# Designing a minibinder against HpxZ

The target is the bacterial oxalurate catabolism protein HpxZ: MIAPGDIDAPEVLAELAAIFRDYERALMDNDVAALNRYFWADARVTRYGIADRQWGIDELVAYRAATPAPNFTRSLHHLRLHAFGPDLAVAQVEFLRSDTPLRGFQTQTWARLPEGWRIVAAHVSMIAFEDKA

The starting design is a 73-residue minibinder: RIYFDFDDDNLEQFARYYVRQLIEAEEEEEEEDGDEYGYEASERVIRGFVDFFDDLSPRSQVRLLAILARLLQ

Co-folded model of the target and the binder:
């Protein structure tokens, strides 16, 4: 059972914030080796993308190898990190890209495995987003 | 240039983390009785904070500073 004092431990959040920053840099640099390393090397890892889906690390590796470098910039907004104990966390963020008016929404589940923090499940979407006046 | 823009709940936790890290570093420096090592731990904490702070959006920087000022009163 996770005790209330073990939720959002600041040292865990600080560690995850650094990893998330490094992940974003790897993504925009199209550092395929780093990106593959951030994902859980297991048949059970999942990524649901904006227009695709990968089940298992082999599909993720193939996806990264086939994906060209971004030709856009993006900004991150409303980053939310929640840790449940020292070894499990959720990162959520909204993003805007320079090449579309759609707003992106991203959720990643991170687990601290023996080899370090890894994404075990990812979901990203982009939708038309309207602010109500 | 891309800046990270954290919400207030995360900024609160980061502020508490860095304050605690500095206090613990100063306590460790006092316990070791070594003037030669007097500020190395606290200097590492400060450098880590500055590196983190520099990647924040201006909005997040201002809000983090306000939170830190409140915590240190």
């Amino acid at each position: 059972m996770i005790a209330p004092g073990d939720i959002d431990a600041p040292e865990v959040l600080a560690e995850l914030a650094a990893i998330f920053r490094d992940y974003e840099r790897a993504l925009m640099d199209n550092d395929v080796a780093a990106l593959n390393r951030y994902f859980w090397a297991d048949a059970r890892v999942t990524r649901y993308g904006i227009a695709d889906r990968q089940w298992g690390i082999d599909e993720l590796v193939a996806y990264r190898a086939a994906t060209p470098a971004p030709n856009f910039t993006r900004s991150l907004h409303h980053l939310r990190l929640h840790a449940f104990g020292p070894d499990l966390a959720v990162a959520q963020v909204e993003f805007l890209r320079s090449d579309t008016p759609l707003r992106g929404f991203q959720t990643q589940t991170w687990a601290r495995l023996p080899e370090g923090w890894r994404i075990v499940a990812a979901h990203v979407s982009m939708i038309a987003f309207e602010d109500k006046a | 240039r891309i800046y990270f823009d954290f919400d207030d709940d995360n900024l609160e936790q980061f502020a508490r983390y860095y304050v605690r890290q500095l206090i613990e570093a100063e306590e460790e420096e006092e316990e070791e009785d070594g003037d030669e090592y007097g500020y190395e731990a606290s200097e590492r904490v400060i450098r880590g904070f500055v590196d983190f702070f520099d990647d924040l959006s201006p909005r997040s920087q201002v809000r983090l500073l306000a939170i830190l000022a409140r915590l240190l009163q």

The site combines a helical face of the target, from P10 to R25, with a neighboring strand region, from R74 to L81. The starting binder pairs its first strand with the target's H78 and L79 and rests its helices against the helical face. All structures and outcomes here are computed predictions, untested by experiment.

1. What does F to Y at position 6 do? The binder's F6 sits in its first strand, against the target's L79. The variant is a better predicted binder and becomes the running best. Y6 touches both L79 and L81, and the binder's D7 gains a backbone hydrogen bond to L79, suggesting that the strand sits more snugly.

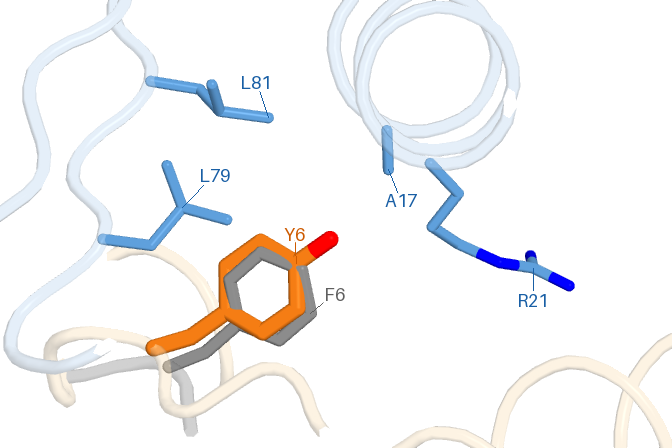
F to Y at position 6 near the target's L79 and L81, with the old side chain gray, the new one orange and target residues blue. Here and below, any dashes link polar atoms that lie close in one sampled model; the text counts only contacts that most of the models share.

2. How do N to V at position 10 and Y to D at position 17 fare? In the binder's first helix, N10 hydrogen-bonds to the backbone of the target's L81, while Y17 covers P10, E11 and A14. Predicted affinity is far lower, and no reliable bound structure emerges. Valine cannot make that side-chain bond, and aspartate would put negative charge near E11; either could be responsible.

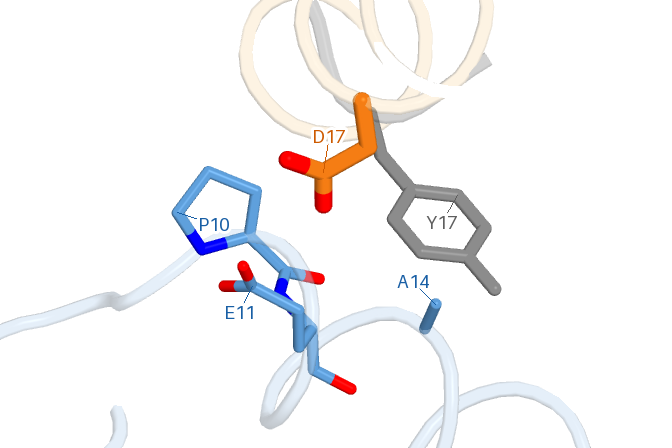
Y to D at position 17, overlaid on the earlier pose, with the target's P10, E11 and A14.

3. What about F to Y at position 14? This ring in the binder's first helix lies on the target's L13, A14 and A17. The replacement is predicted to diminish binding sharply, leaving the binder's placement uncertain. That nonpolar patch probably offers a hydroxyl neither room nor a partner.

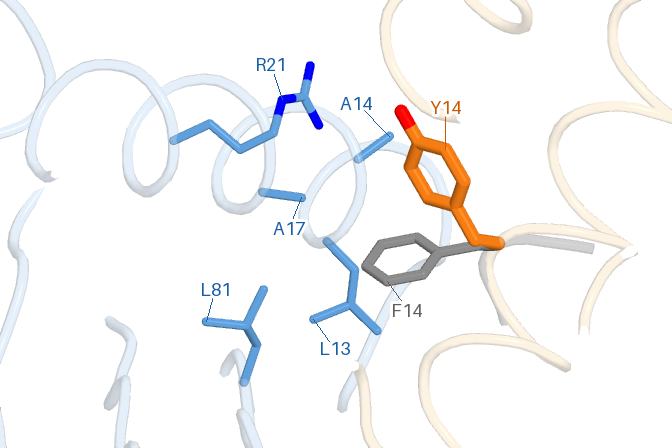
F to Y at position 14, with the target's L13, A14 and A17.

4. What follows from N to T at position 10 and E to S at position 31? The binder's N10 bonds to the target's L81 backbone, while its E31 has no consistent contact. The variant is expected to be a much weaker binder and finds no convincing pose. Threonine may be too short for the bond, though the distant replacement could also contribute.

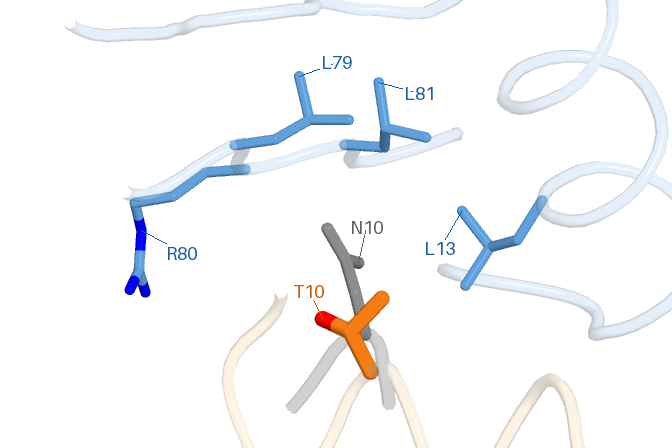
N to T at position 10, with the target's R80 and L81.

5. How does the binder take F to H at position 4 and D to E at position 55? Its strand residue F4 nestles among the target's F20, R21, E24, L76 and L79, and D55, in its second helix, forms salt bridges with R21 and R25. Predicted affinity is lower. H4 loses E24 and L76, and E55 loses R25, so poorer packing and poorer charge pairing are both plausible causes.

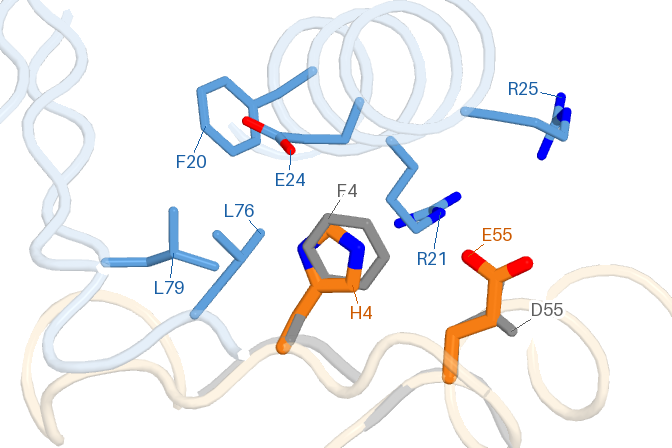
F to H at position 4 and D to E at position 55, with the target's F20, R21, R25 and L76.

6. What comes of D to L at position 5 and Y to A at position 6? The binder's D5 pairs with the backbone of the target's H78 and L79, and Y6 leans on L79 and L81. This is a far poorer predicted binder, with no dependable pose. Removing the ring probably leaves a hollow beside the leucines, but the two effects cannot be separated.

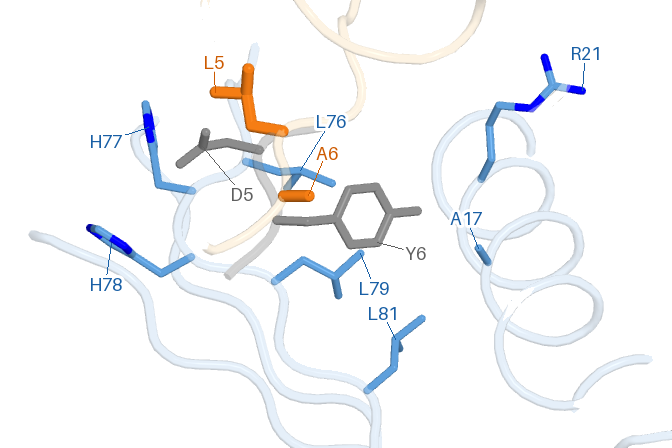
D to L at position 5 and Y to A at position 6, with the target's H78, L79 and L81.

7. And I to L at position 2 with D to E at position 5? The binder's I2, just before the strand, touches the target's E24, M28 and L76, while D5 bonds to H78 and L79. Together they are predicted to boost binding, making this the running best. L2 shifts to R25, and the binder's E5 and Y3 both gain backbone bonds to L76, with Y3 also resting on S75 and H77. The longer strand pairing likely explains the gain, whichever replacement brings it about.

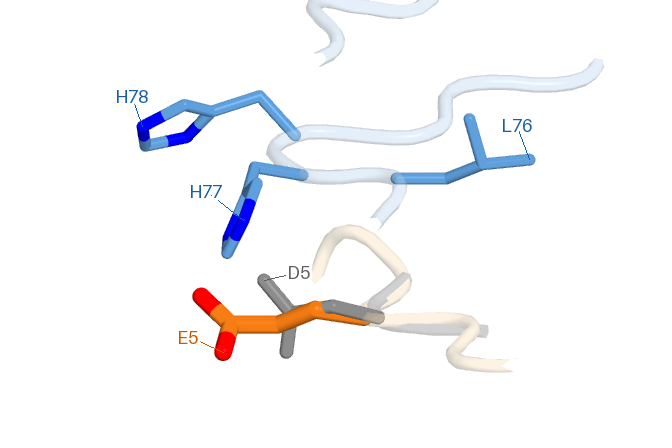
D to E at position 5, with the target's L76, H77 and H78.

8. What does N to M at position 10 do? The binder's N10 both touches and hydrogen-bonds to the target's L81. The variant is expected to be a weaker binder. Methionine only grazes L79, and the binder's E5 loses its backbone bond to that residue, suggesting that asparagine helps hold this end of the interface in place.

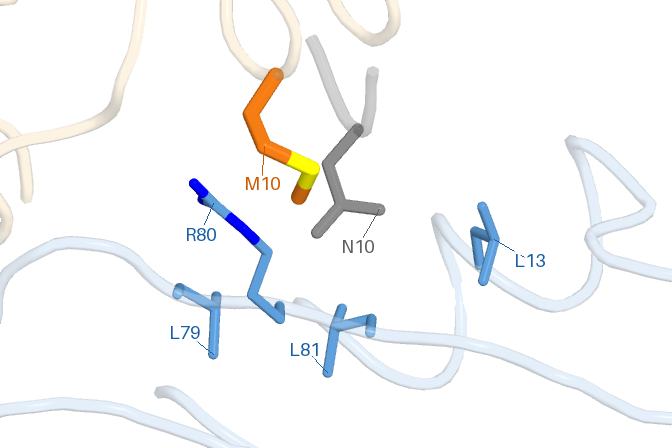
N to M at position 10, with the target's L79 and L81.

9. How do F to K at position 14 and R to E at position 20 turn out? The binder's F14 covers the target's L13, A14 and A17, and its R20 forms a salt bridge with E11. Predicted affinity is much lower, and the complex cannot be placed with confidence. Burying lysine on a nonpolar patch is probably costly, and the charge reversal may add to the penalty.

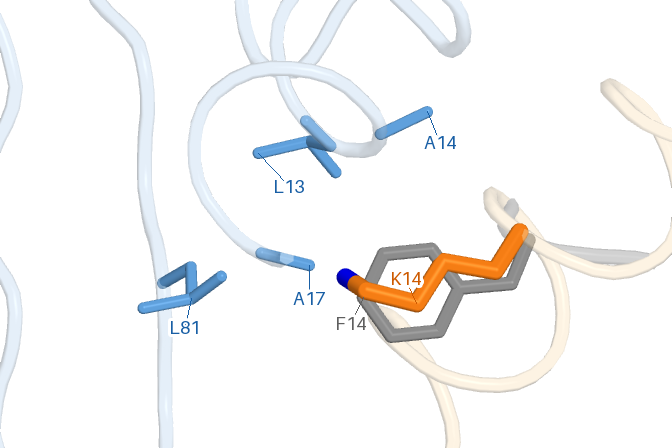
F to K at position 14, overlaid on the earlier pose, with the target's L13, A14 and A17.

10. What about Y to F at position 6 with N to Q at position 10? The binder's Y6 touches the target's L79 and L81, and N10 bonds to the L81 backbone. The pair is predicted to diminish binding greatly. Those contacts survive, yet the binder's Y3 loses its hold on S75 and L76. Glutamine's extra length may displace the binder, although position 6 also reverts to a less favored residue.

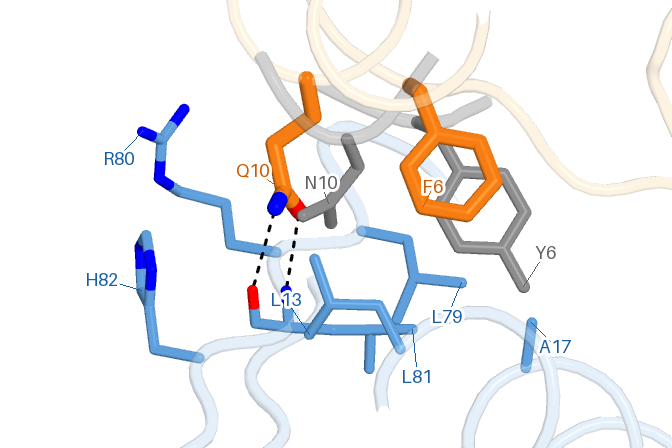
Y to F at position 6 and N to Q at position 10, with the target's L79 and L81.

11. What happens with Y to N at position 3 and R to E at position 20? The binder's Y3 rests on the target's S75 and H77 and pairs with L76, while its R20 bridges to E11. The result is a much poorer predicted binder. N3 only brushes L76 and E20 has no lasting contact, so either loss could matter.

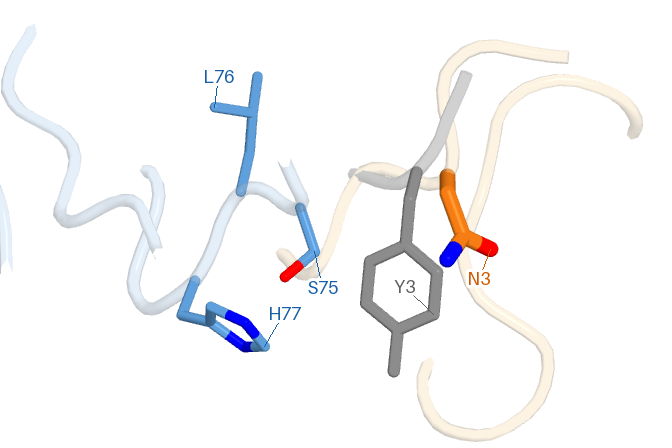
Y to N at position 3, with the target's S75, L76 and H77.

12. And Y to N at position 3 alone? The binder's ring again starts out on the target's S75 and H77. Predicted affinity is far lower, so this replacement needs no help from position 20 to cause a large drop. The backbone bond to L76 disappears along with the packing, suggesting that the ring steadies the strand pairing.

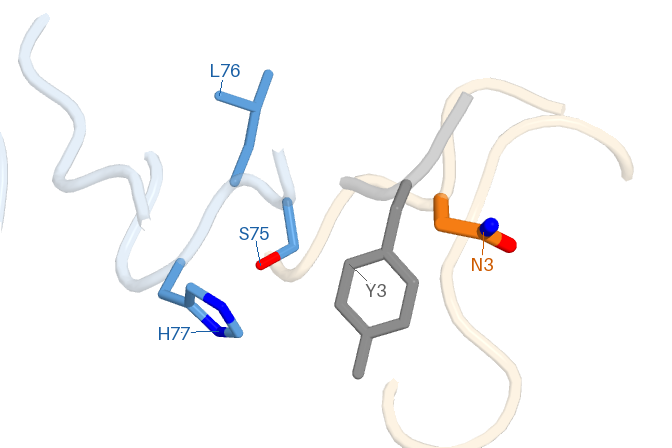
Y to N at position 3 alone, beside the target's S75, L76 and H77.

13. Where does N to R at position 10 lead? The binder's asparagine bonds to the target's L81 backbone. The variant is expected to be a far weaker binder. Arginine reaches H82 with a hydrogen bond but gives up L81 and approaches the positively charged R80. Repulsion and excess length probably outweigh the new bond.

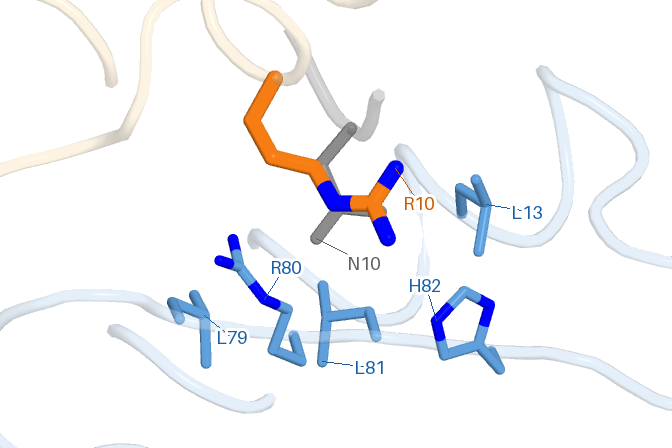
N to R at position 10, with the target's R80, L81 and H82.

14. What of D to F at position 7 and F to V at position 52? The binder's loop residue D7 bonds to the target's L79 backbone and lies against R80, while F52, in the second helix, skims A17 and R21. Predicted affinity is much lower. The binder adopts a different pose, with F7 on A17 and V52 on R21. Losing an acid beside R80 may encourage the move, though neither replacement is tested alone.

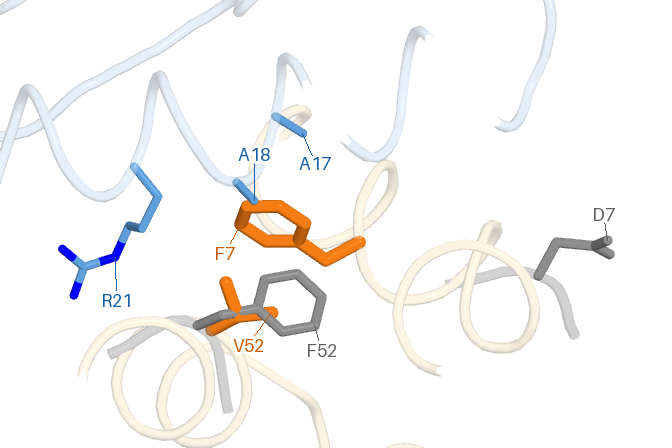
D to F at position 7 and F to V at position 52, with the old binder overlaid on the new pose near the target's A17 and R21.

15. How do F to Y at position 52 and D to P at position 55 fare? The binder's F52 lightly touches the target's A17 and R21, and D55 pairs with R21 and R25. This is a far poorer predicted binder, without a trustworthy pose. Proline removes the charge and may distort the helix, while tyrosine's share is unknown.

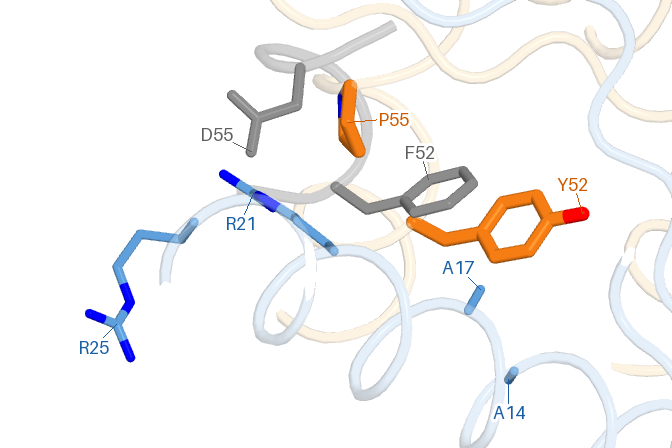
F to Y at position 52 and D to P at position 55, with the target's A17, R21 and R25.

16. What does F to Y at position 4 do? The binder's F4 sits among the target's F20, R21, E24, L76 and L79. The replacement is predicted to diminish binding. Y4 keeps these neighbors, but the binder's Y3 loses S75 and its bond to L76. Accommodating the hydroxyl may nudge the strand out of line.

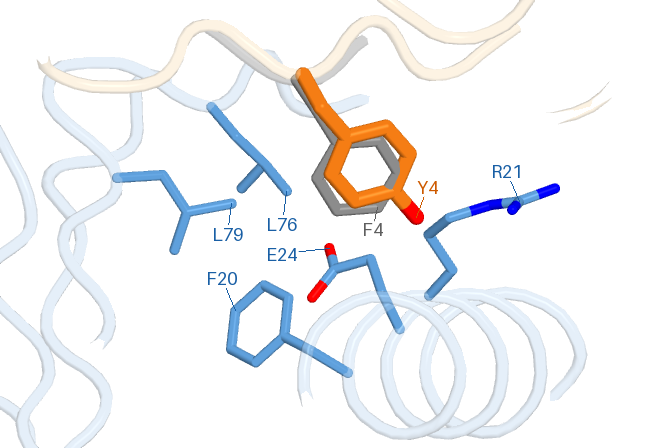
F to Y at position 4, with the target's F20, R21, E24, L76 and L79.

17. What about Q to I at position 13 and F to L at position 14? The binder's Q13 bonds to the backbone of the target's D8 and touches P10 and L13, while F14 covers L13, A14 and A17. The variant is expected to be a stronger binder and becomes the running best. The D8 bond goes, but both new side chains keep the packing partners. Aliphatic residues may fit this nonpolar surface better, though the contacts do not show which replacement helps.

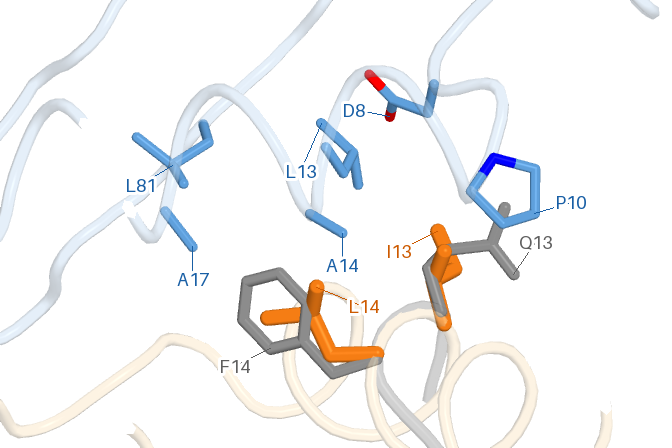
Q to I at position 13 and F to L at position 14, with the target's D8, P10, L13, A14 and A17.

18. What results from Y to N at position 3 with D to Y at position 9? The binder's Y3 holds the target's S75, L76 and H77, while D9, in the first helix, has no regular partner. Predicted affinity is lower. N3 only grazes S75 and L76, while Y9 bonds to the target's D8 and touches H82. These additions may partly offset the lost ring, but the running best has changed since position 3 was tested alone.

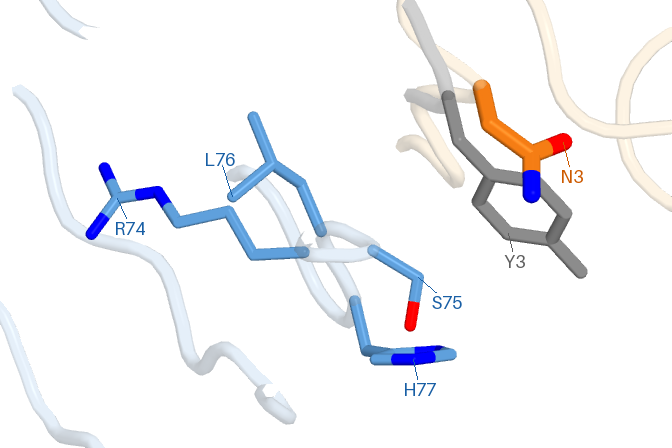
Y to N at position 3, with the target's R74, S75, L76 and H77.

The best design overall is variant 17: RLYFEYDDDNLEILARYYVRQLIEAEEEEEEEDGDEYGYEASERVIRGFVDFFDDLSPRSQVRLLAILARLLQ

It carries L2, E5, Y6, I13 and L14, and is a far better predicted binder than the start, with a confidently modelled interface.

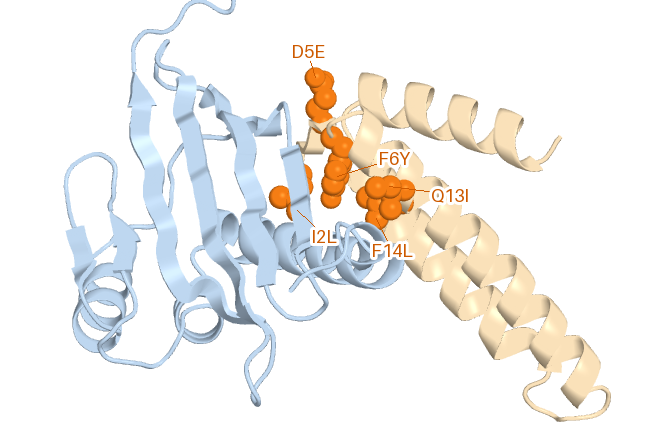
The final complex, with the target pale blue, the binder pale orange and side chains that differ from the start as orange spheres.

## What this target wants

The predictions favor a binder strand whose positions 3, 5 and 7 pair with the target's backbone from L76 to L79. Along it, they favor tyrosine at 3 over the target's S75 and H77, phenylalanine at 4 beside F20 and L76, and tyrosine at 6 against L79. Leucine at 2 and glutamate at 5 are favored as a pair.

In the binder's first helix, asparagine at 10 appears to have the right length and chemistry for the target's L81 backbone. Nonpolar residues at 13 and 14 suit the patch from P10 to A17, with the binder's Y17 alongside. Aspartates at 7 and 55 complement the target's R80 and its R21 and R25, respectively, though neither is tested alone.

The predictions argue against losing the ring at position 3, adding polarity at 4 or 14, and replacing asparagine at 10, especially with a positive charge. Even a single hydroxyl depends on its surroundings: it is favored at position 6 and disfavored at 4 and 14.